The starting design is a 73-residue helical minibinder, and its target is a polyketide cyclase.

Target sequence: MVSSPELLYTQQVRTYLKELERGDVAAICALFAPDAQIFSPFLGWMQAAPFFAKVSEASGESTITPIDICVSTTGARRATGYFIYDWVLKDGSAVRFECVDVFEFDANGLVERMIIVYDTYPIRSTVGDKYA

Starting binder: SLPDRLADELAEKVRRWQRREGAPDVAVAMLMMVGTFRRAAAGAPPAEVRARLREAKEIIREFAREQGLTINL

Predicted starting complex, target first:
């Protein structure tokens, strides 16, 4: 049986993926604690608000295809979202990759840390200039 | 503010629903979704606030349905 915290975490991840697809920065950031940190392969560690502002600035239209959401078996306040990201950049170029985001939650149910995991090799030439 | 008033009203609907249903874990998650609406709508124009409220209600309804429950909002 899923406990209340795990039910909350899976819903928070589901909401994150929906709002990421919509590009709604205010709704995305509302899921995160004020000091939340994001690790991304291209940008390293950033606070959530500046990170999602950069993503929004670089992005055109995107499609998110959710594959699965999993919760920690260790008792940690952690969940993962596994999805396919069809990311269209503002210059019209497009990249497609499988991504796993690891979410760590604070005691209040807000995301305090997110680690973005994907293989950069196929997309580095397309994406690298947009974050520079 | 308008988002605070609407969030308070929505939260009260969730709390009344929870008292009838007896689903405290589900209600906690719904109240978190109300908090997300409040934070996302903070400082937004009234038309945007109302649009975000409609979206929040739909998210809460869908969540209830996934738990085998129904909430009238």
């Amino acid at each position: 049986m899923v406990s209340s915290p795990e039910l909350l975490y899976t819903q928070q991840v589901r909401t994150y993926l929906k709002e990421l697809e919509r590009g709604d920065v205010a709704a995305i950031c509302a899921l995160f604690a004020p000091d939340a940190q994001i690790f991304s392969p291209f940008l390293g560690w950033m606070q959530a608000a500046p990170f999602f502002a950069k993503v929004s600035e670089a992005s055109g239209e995107s499609t998110i295809t959710p594959i699965d959401i999993c919760v920690s078996t260790t008792g940690a306040r952690r969940a993962t979202g596994y999805f396919i990201y069809d990311w269209v950049l503002k210059d019209g170029s497009a990249v497609r990759f499988e991504c796993v985001d690891v979410f760590e939650f604070d005691a209040n149910g807000l995301v305090e840390r997110m680690i973005i995991v994907y293989d950069t090799y196929p997309i580095r030439s397309t994406v690298g200039d947009k974050y520079a | 503010s308008l988002p605070d008033r609407l969030a308070d009203e929505l939260a009260e609907k969730v709390r009344r629903w929870q008292r009838r249903e007896g689903a405290p874990d589900v209600a906690v998650a719904m109240l978190m979704m109300v908090g997300t609406f409040r934070r996302a709508a903070a400082g937004a124009p009234p038309a945007e606030v109302r649009a975000r409220l409609r979206e929040a209600k739909e998210i809460i309804r869908e969540f209830a349905r996934e738990q085998g429950l129904t909430i009238n909002l």

All structures and changes in binding described here are computed predictions, not laboratory measurements.

The binder meets a largely helical patch of the target with its second and third helices. Along helix 2, Asp25 rests against target Ser4, Ala29 against target Leu8, Met32 against target Leu8 and Gly109, and Met33 against target Gln11. Further along, Arg39 lies on target Ala30 and hydrogen-bonds to its backbone. From helix 3, Arg52, Glu55 and Glu66 form salt bridges with target Asp24, Arg22 and Arg14, respectively. Binder Phe63 covers target Leu7 and Gln11, and binder Gln67 also meets that leucine. Each step makes substitutions in the binder that is the running best, initially this design.

Step 1 is Arg5Glu + Met32Val, after which the binder is predicted to show a large loss in affinity relative to the running best. Binder Arg5, on helix 1, has no lasting contact with the target, whereas Met32 spans target Leu8 and Gly109. The variant cannot be placed reliably. Valine is shorter and branches at its beta carbon, which suits a helix poorly, but the charge reversal could also contribute. Neither substitution is kept.

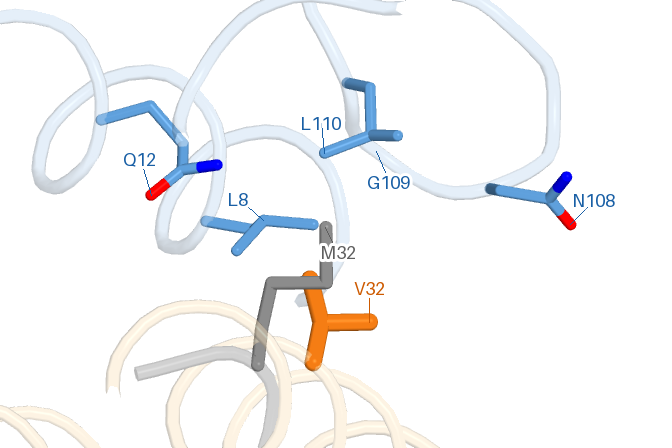
Met32Val is shown near target Leu8, Gly109 and Leu110, with the old side chain gray, the new one orange and target residues blue. Throughout, dashed lines are the polar contacts of just the one model drawn; some don't hold up in repeat predictions, and the text doesn't count them.

In step 2, Arg39Glu + Ala40Met, predicted affinity is sharply reduced. On binder helix 2, Arg39 hydrogen-bonds to the backbone of target Ala30, and Ala40 just grazes target Ala26, Ala27 and Ala30. Glutamate cannot donate that bond, and methionine may be too large for the space. No dependable complex emerges to distinguish these explanations, and the pair is dropped.

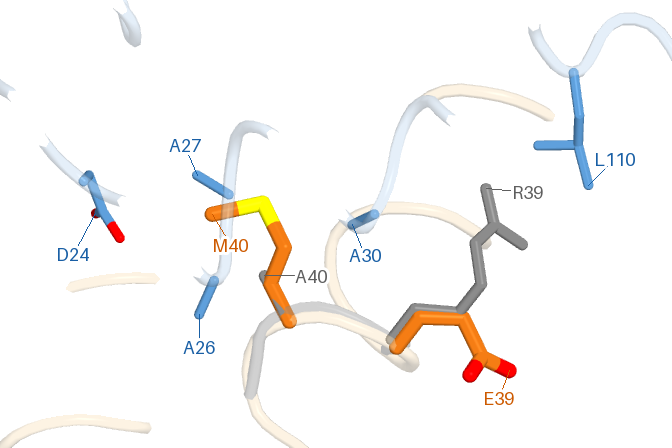
Arg39Glu + Ala40Met is laid onto the earlier design's pose beside target Ala26, Ala27 and Ala30.

Under Val28Tyr, step 3, modelled binding is worse. The valine, on binder helix 2, only brushes target Ser4. With tyrosine there the binder's placement is uncertain, so the contacts do not explain the decline. The starting design stays.

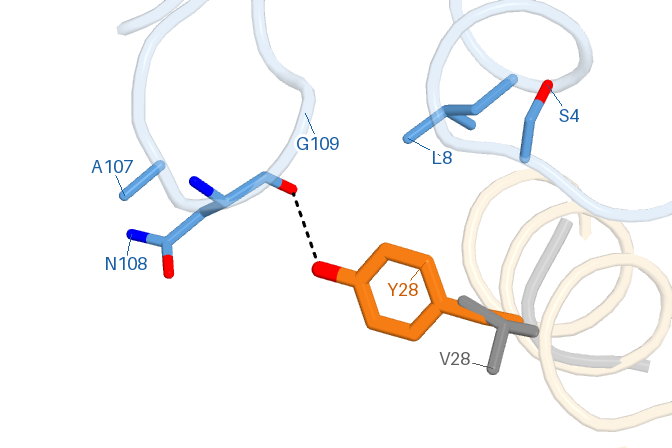
Val28Tyr appears with target Ser4, Leu8 and Ala107 to Gly109.

For step 4, Asp25Asn, computed affinity holds steady. The binder's asparagine still rests on target Ser4 and adds a hydrogen bond to the backbone of target Val2. This suggests that the negative charge is dispensable when a polar side chain of similar size replaces it. The extra bond brings no evident benefit, and the substitution is not carried forward.

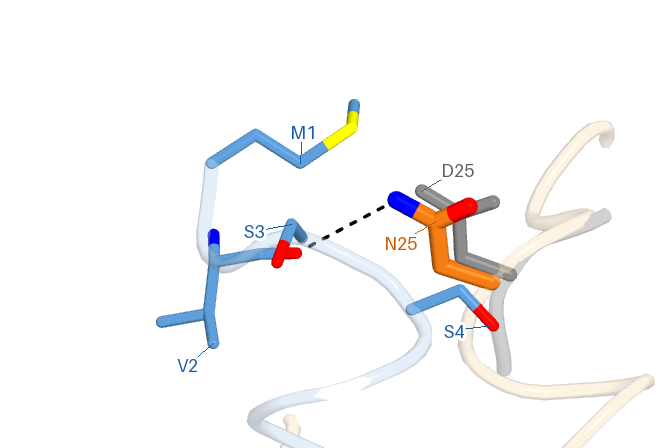
Asp25Asn is drawn beside target Met1 to Ser4.

Ala40Phe, in step 5, is predicted to strongly disfavor binding. Binder Ala40 faces target Ala26, Ala27 and Ala30, and the variant finds no convincing bound arrangement. A light contact need not mean spare room: these small residues leave the target's helical backbone close to the surface, probably with no pocket for a ring. Alanine stays.

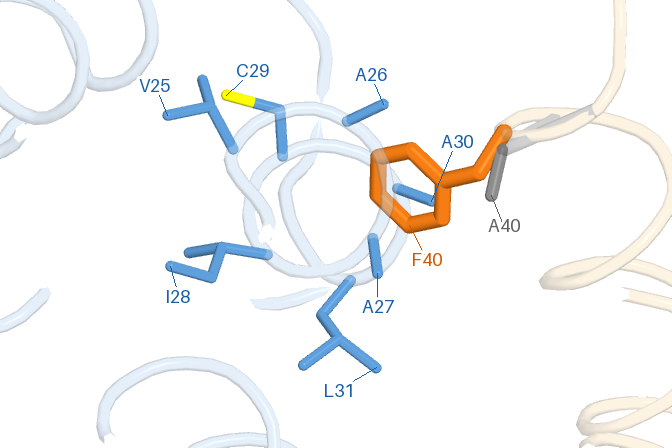
Ala40Phe is superimposed on the earlier design's pose near target Ala26, Ala27 and Ala30.

After Ile59Asp, step 6, the binder is expected to show a large gain in affinity over the running best. The isoleucine on helix 3 hardly reaches target Gln11, while the aspartate forms a salt bridge with target Lys18. Trading an underused hydrophobic group for a complementary charge apparently outweighs both the nearby negative charge of target Glu19 and the loss of binder Ala29's contact with target Leu8. This variant becomes the running best.

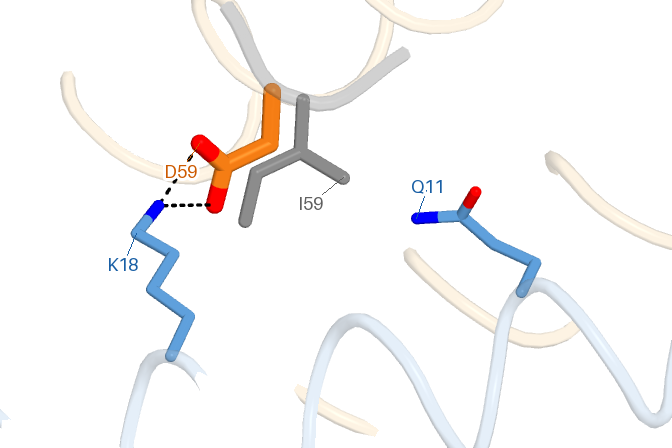
Ile59Asp is shown with target Gln11 and Lys18.

In step 7, Met32Val + Gln67Val, predicted affinity is greatly reduced. Binder Met32 reaches target Leu8, Gly109 and Leu110, but Val32 keeps only the Leu8 contact. On helix 3, Val67 sits against target Leu7, which the glutamine only skims in the running best. Binder Asp25, Ala29 and Thr36 also gain contacts, so added contacts are clearly no guarantee of improvement. Val32 is a suspect, as in step 1, though neither step isolates it. Both substitutions are discarded.

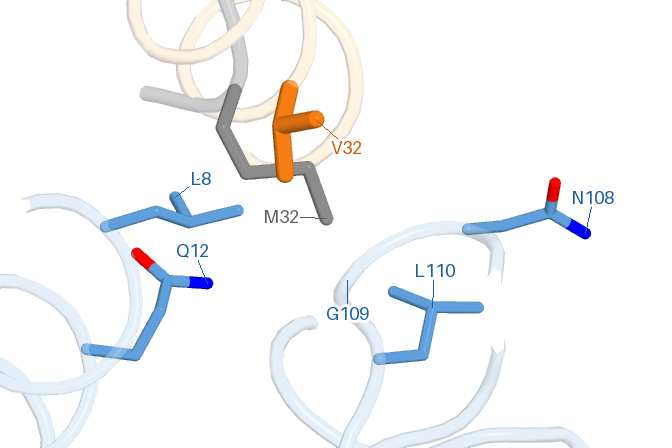
Met32Val is drawn with target Leu8, Gln12, Gly109 and Leu110.

Under Val28Tyr + Ala51Arg, step 8, modelled binding is better. Neither original residue has a steady contact in the running best. Binder Tyr28 now lies against target Leu8, a reasonable hydrophobic partner for its ring, while Arg51 on helix 3 comes near the like charge of target Arg22. It is tempting to credit the tyrosine, yet alone it fares worse in step 3, before Asp59 is present. The gain could depend on that background, on Arg51, or on the combination. Both substitutions join the running best.

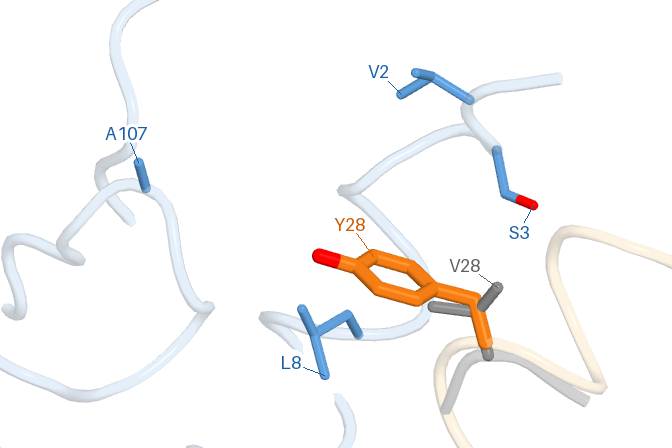
Val28Tyr appears beside target Val2, Ser3, Leu8 and Ala107.

For step 9, Asp25Ile, computed affinity declines steeply. Binder Asp25 at this point touches target Ser3 and Leu7, and its backbone hydrogen-bonds to that serine. Isoleucine touches target Ser4 and Leu7 but lacks the bond. Binder Arg51 also moves away from target Arg22, without rescuing the variant. A branched hydrophobic side chain seems a poor match for the serines near the target's N-terminus, and aspartate is retained.

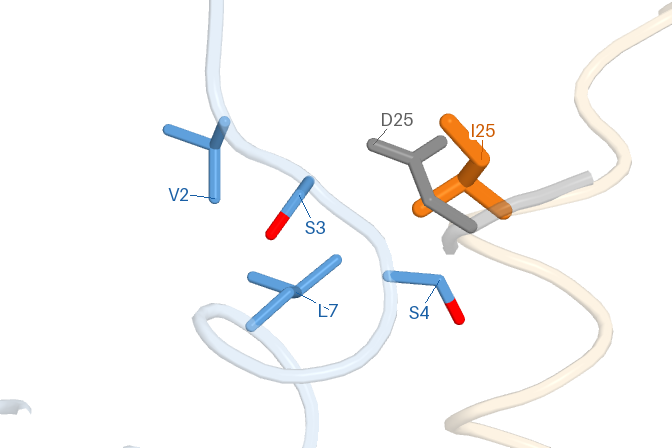
Asp25Ile is shown near target Ser3, Ser4 and Leu7.

Ala29Tyr, in step 10, is predicted to disfavor binding. The alanine on binder helix 2 touches only target Leu8. Tyrosine keeps that contact, extends over target Gln11 and Gln12, and hydrogen-bonds to the target's Gln11 backbone, Gln12 and Thr15. However, binder Met33 loses its hold on target Gln11. The ring may be displacing a neighbor one helical turn away and disturbing the existing fit. It is not kept.

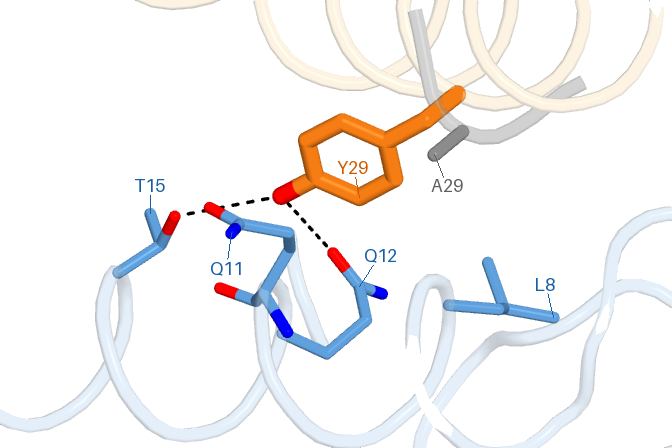
Ala29Tyr is drawn with target Leu8, Gln11, Gln12 and Thr15.

After Met33Phe + Arg39Ile, step 11, the binder is expected to show a large loss in affinity. Both positions are contacts on helix 2, Met33 with target Gln11 and Arg39 with target Ala30, and the variant has no trustworthy placement. Phenylalanine is less adaptable than methionine, and the isoleucine side chain cannot hydrogen-bond. Either could be responsible, and the running best is unchanged.

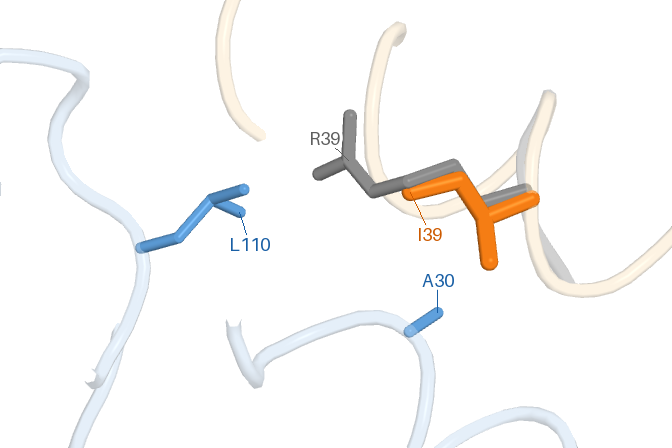
Arg39Ile is laid onto the earlier design's pose beside target Ala30 and Leu110.

In step 12, Met32Asn, predicted affinity is improved. The binder's asparagine stays against target Leu8 while giving up methionine's contact with target Gly109, and binder Thr36 settles onto target Ala30. A shorter side chain may let helix 2 seat differently. That cannot be the whole reason, because the valine variant in step 7 shows similar contact changes. Asparagine's polarity or its lack of beta branching may also matter. Asn32 enters the running best.

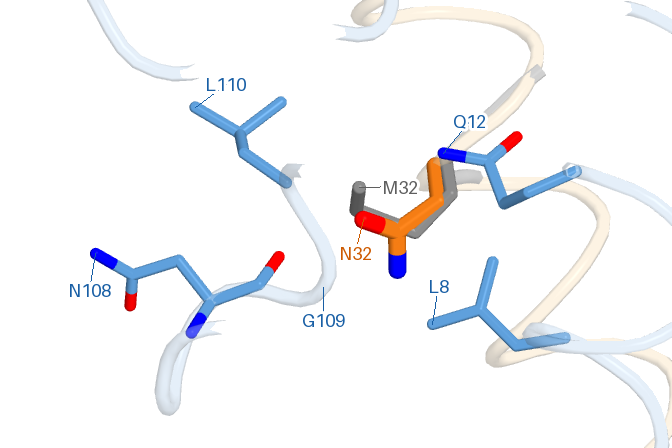
Met32Asn appears with target Leu8, Gln12 and Asn108 to Leu110.

Under Asp25Pro, step 13, modelled binding is worse. Binder Asp25 now touches target Ser3 and Ser4 and hydrogen-bonds to the latter's backbone, whereas proline merely rests on target Ser4. Together with the asparagine and isoleucine results, this points to a preference for a small side chain capable of hydrogen bonding. Aspartate stays.

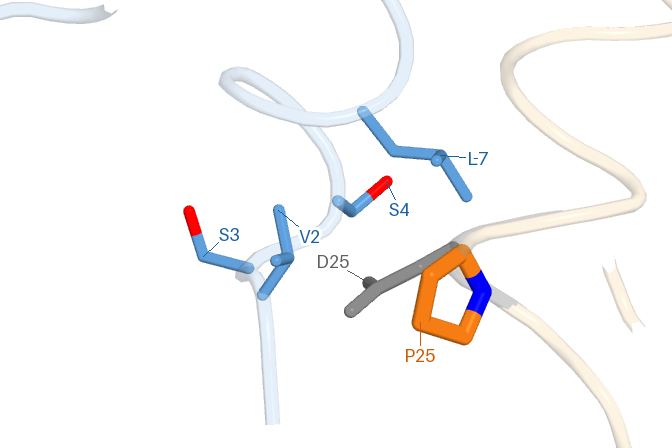
Asp25Pro is shown beside target Val2, Ser3, Ser4 and Leu7.

For step 14, Asn32Thr + Arg52Tyr, computed affinity declines markedly. Binder Thr32 keeps the contact with target Leu8, while Tyr52 replaces the salt bridge to target Asp24 with packing and a hydrogen bond. Binder Arg51 takes up a salt bridge to that aspartate, but binder Glu55 approaches the like-charged target Glu19, and binder Asp25 loses its bond to target Ser4. These scattered changes suggest a shifted interface, which either substitution could cause. Neither is kept.

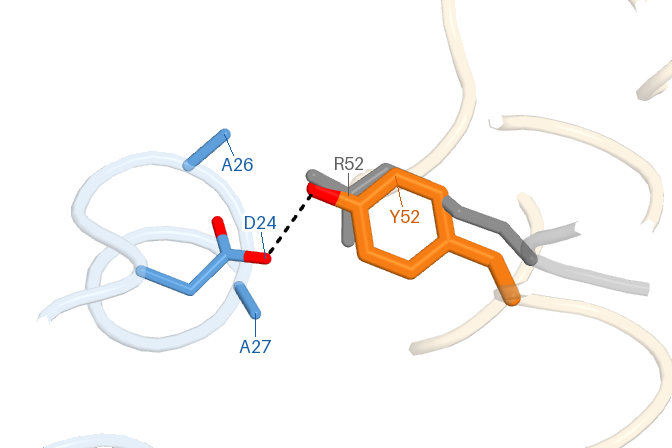
Arg52Tyr is drawn with target Asp24, Ala26 and Ala27.

Glu66Lys, in step 15, has a roughly neutral influence on predicted binding. The glutamate on binder helix 3 forms a salt bridge with target Arg14, and the lysine lies against the same arginine despite their like charges. Perhaps this pair is exposed enough for water to screen it, or the packing compensates. The bridge appears to contribute little, and the running best keeps Glu66.

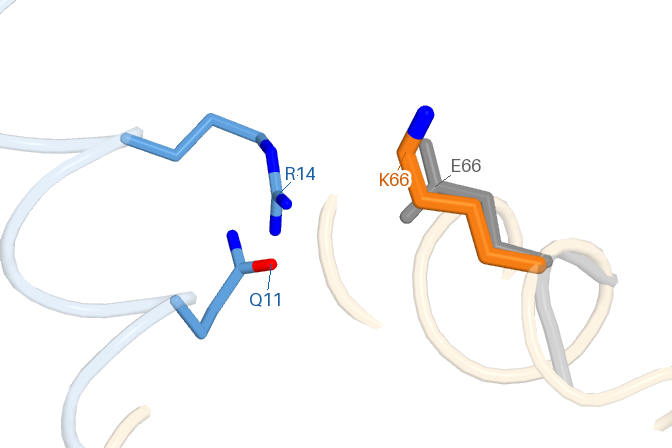
Glu66Lys appears near target Gln11 and Arg14.

After Arg52Asn, step 16, the binder is predicted to show a large loss in affinity. Binder Arg52 pairs with target Asp24, and asparagine has neither its charge nor its reach. The variant cannot be docked with confidence and is dropped. This single substitution isolates position 52, and comparison with step 15 suggests that salt bridges on the same helix can differ greatly in value.

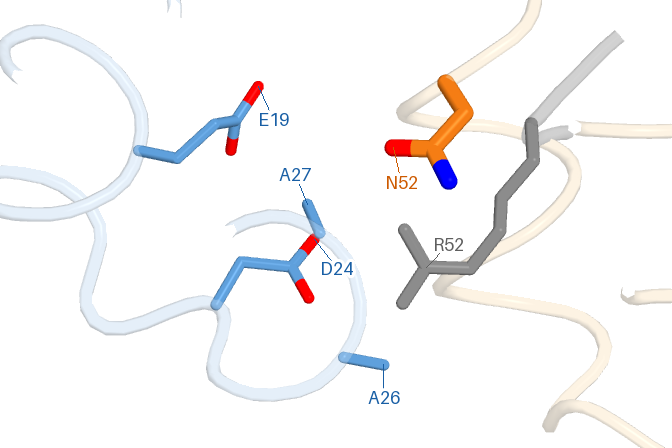
Arg52Asn is superimposed on the earlier design's pose near target Glu19, Asp24, Ala26 and Ala27.

In step 17, Val26Leu + Arg52Lys, expected affinity is greatly reduced. On binder helix 2, Leu26 grazes target Leu7 just as valine does, and on helix 3 Lys52 preserves the salt bridge to target Asp24. Binder Thr36, Ala40 and Arg51 even gain contacts with target Leu31, Ala27 and Asp24, respectively. The contacts do not explain the loss. Arginine's broad guanidinium group may matter beyond its charge, but an effect of Leu26 cannot be excluded. The pair is set aside.

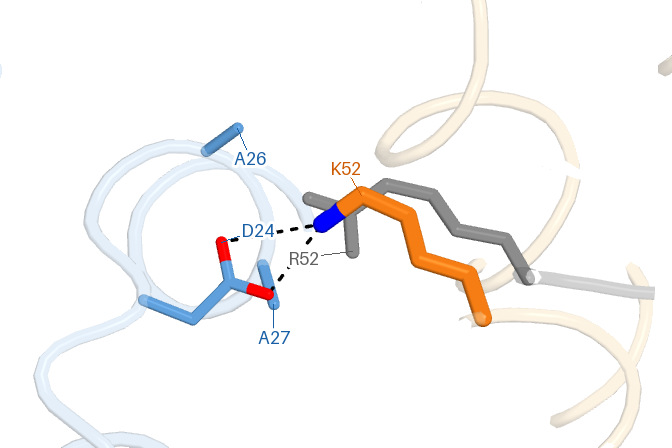
Arg52Lys is shown with target Asp24, Ala26 and Ala27.

Under Tyr28Asn + Ala29Trp, step 18, modelled binding is far worse. Binder Tyr28 lies against target Ser3 and Leu8, and binder Ala29 meets the same leucine. The variant has no reliable bound structure. Removing one ring may uncover the leucine, while adding a larger one next door may crowd it, in keeping with step 10. The two effects cannot be separated, and neither substitution is adopted.

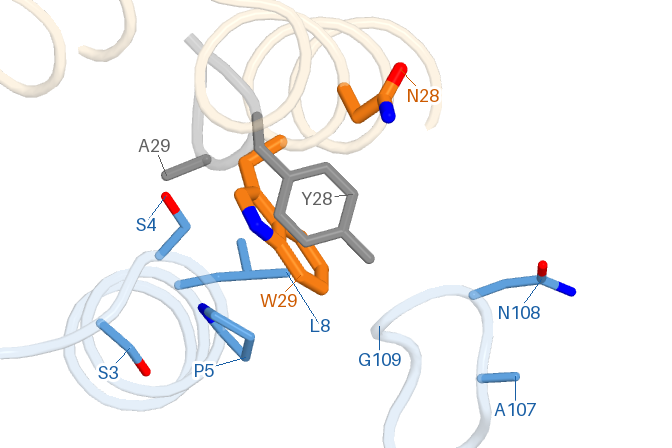
Tyr28Asn + Ala29Trp is drawn with target Ser3, Ser4, Leu8 and Ala107 to Gly109.

The best design overall is the one from step 12, carrying Val28Tyr + Met32Asn + Ala51Arg + Ile59Asp. It is predicted to bind far better than the start, and its interface is modelled with confidence.

Final binder: SLPDRLADELAEKVRRWQRREGAPDVAYAMLNMVGTFRRAAAGAPPAEVRRRLREAKEDIREFAREQGLTINL

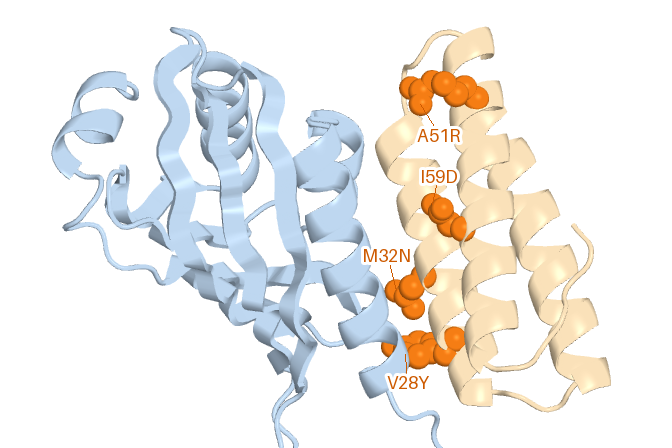
The whole final complex is shown with the target pale blue, the binder pale orange and the side chains that differ from the start as orange spheres.

The predictions favor a binder whose helix 3 complements the target's charges. The strongest evidence is for arginine at 52, opposite target Asp24, and aspartate at 59, opposite target Lys18, while position 66 tolerates a charge reversal. Binder Glu55 pairs with target Arg22 and binder Phe63 covers target Leu7 and Gln11, though neither is varied.

On helix 2, the predictions favor a small polar residue at 25 beside the target's N-terminal serines, with Tyr28, Ala29 and Asn32 gathered around target Leu8. The tyrosine is supported only alongside binder Arg51 and Asp59. Binder Met33 on target Gln11 and binder Arg39 on target Ala30 look worth preserving, and beta-branched residues at 32 look risky, although this evidence comes from paired substitutions. The clearest things to avoid in the binder are bulky rings in place of the alanines at 29 and 40, isoleucine or proline at 25, and the loss of arginine at 52.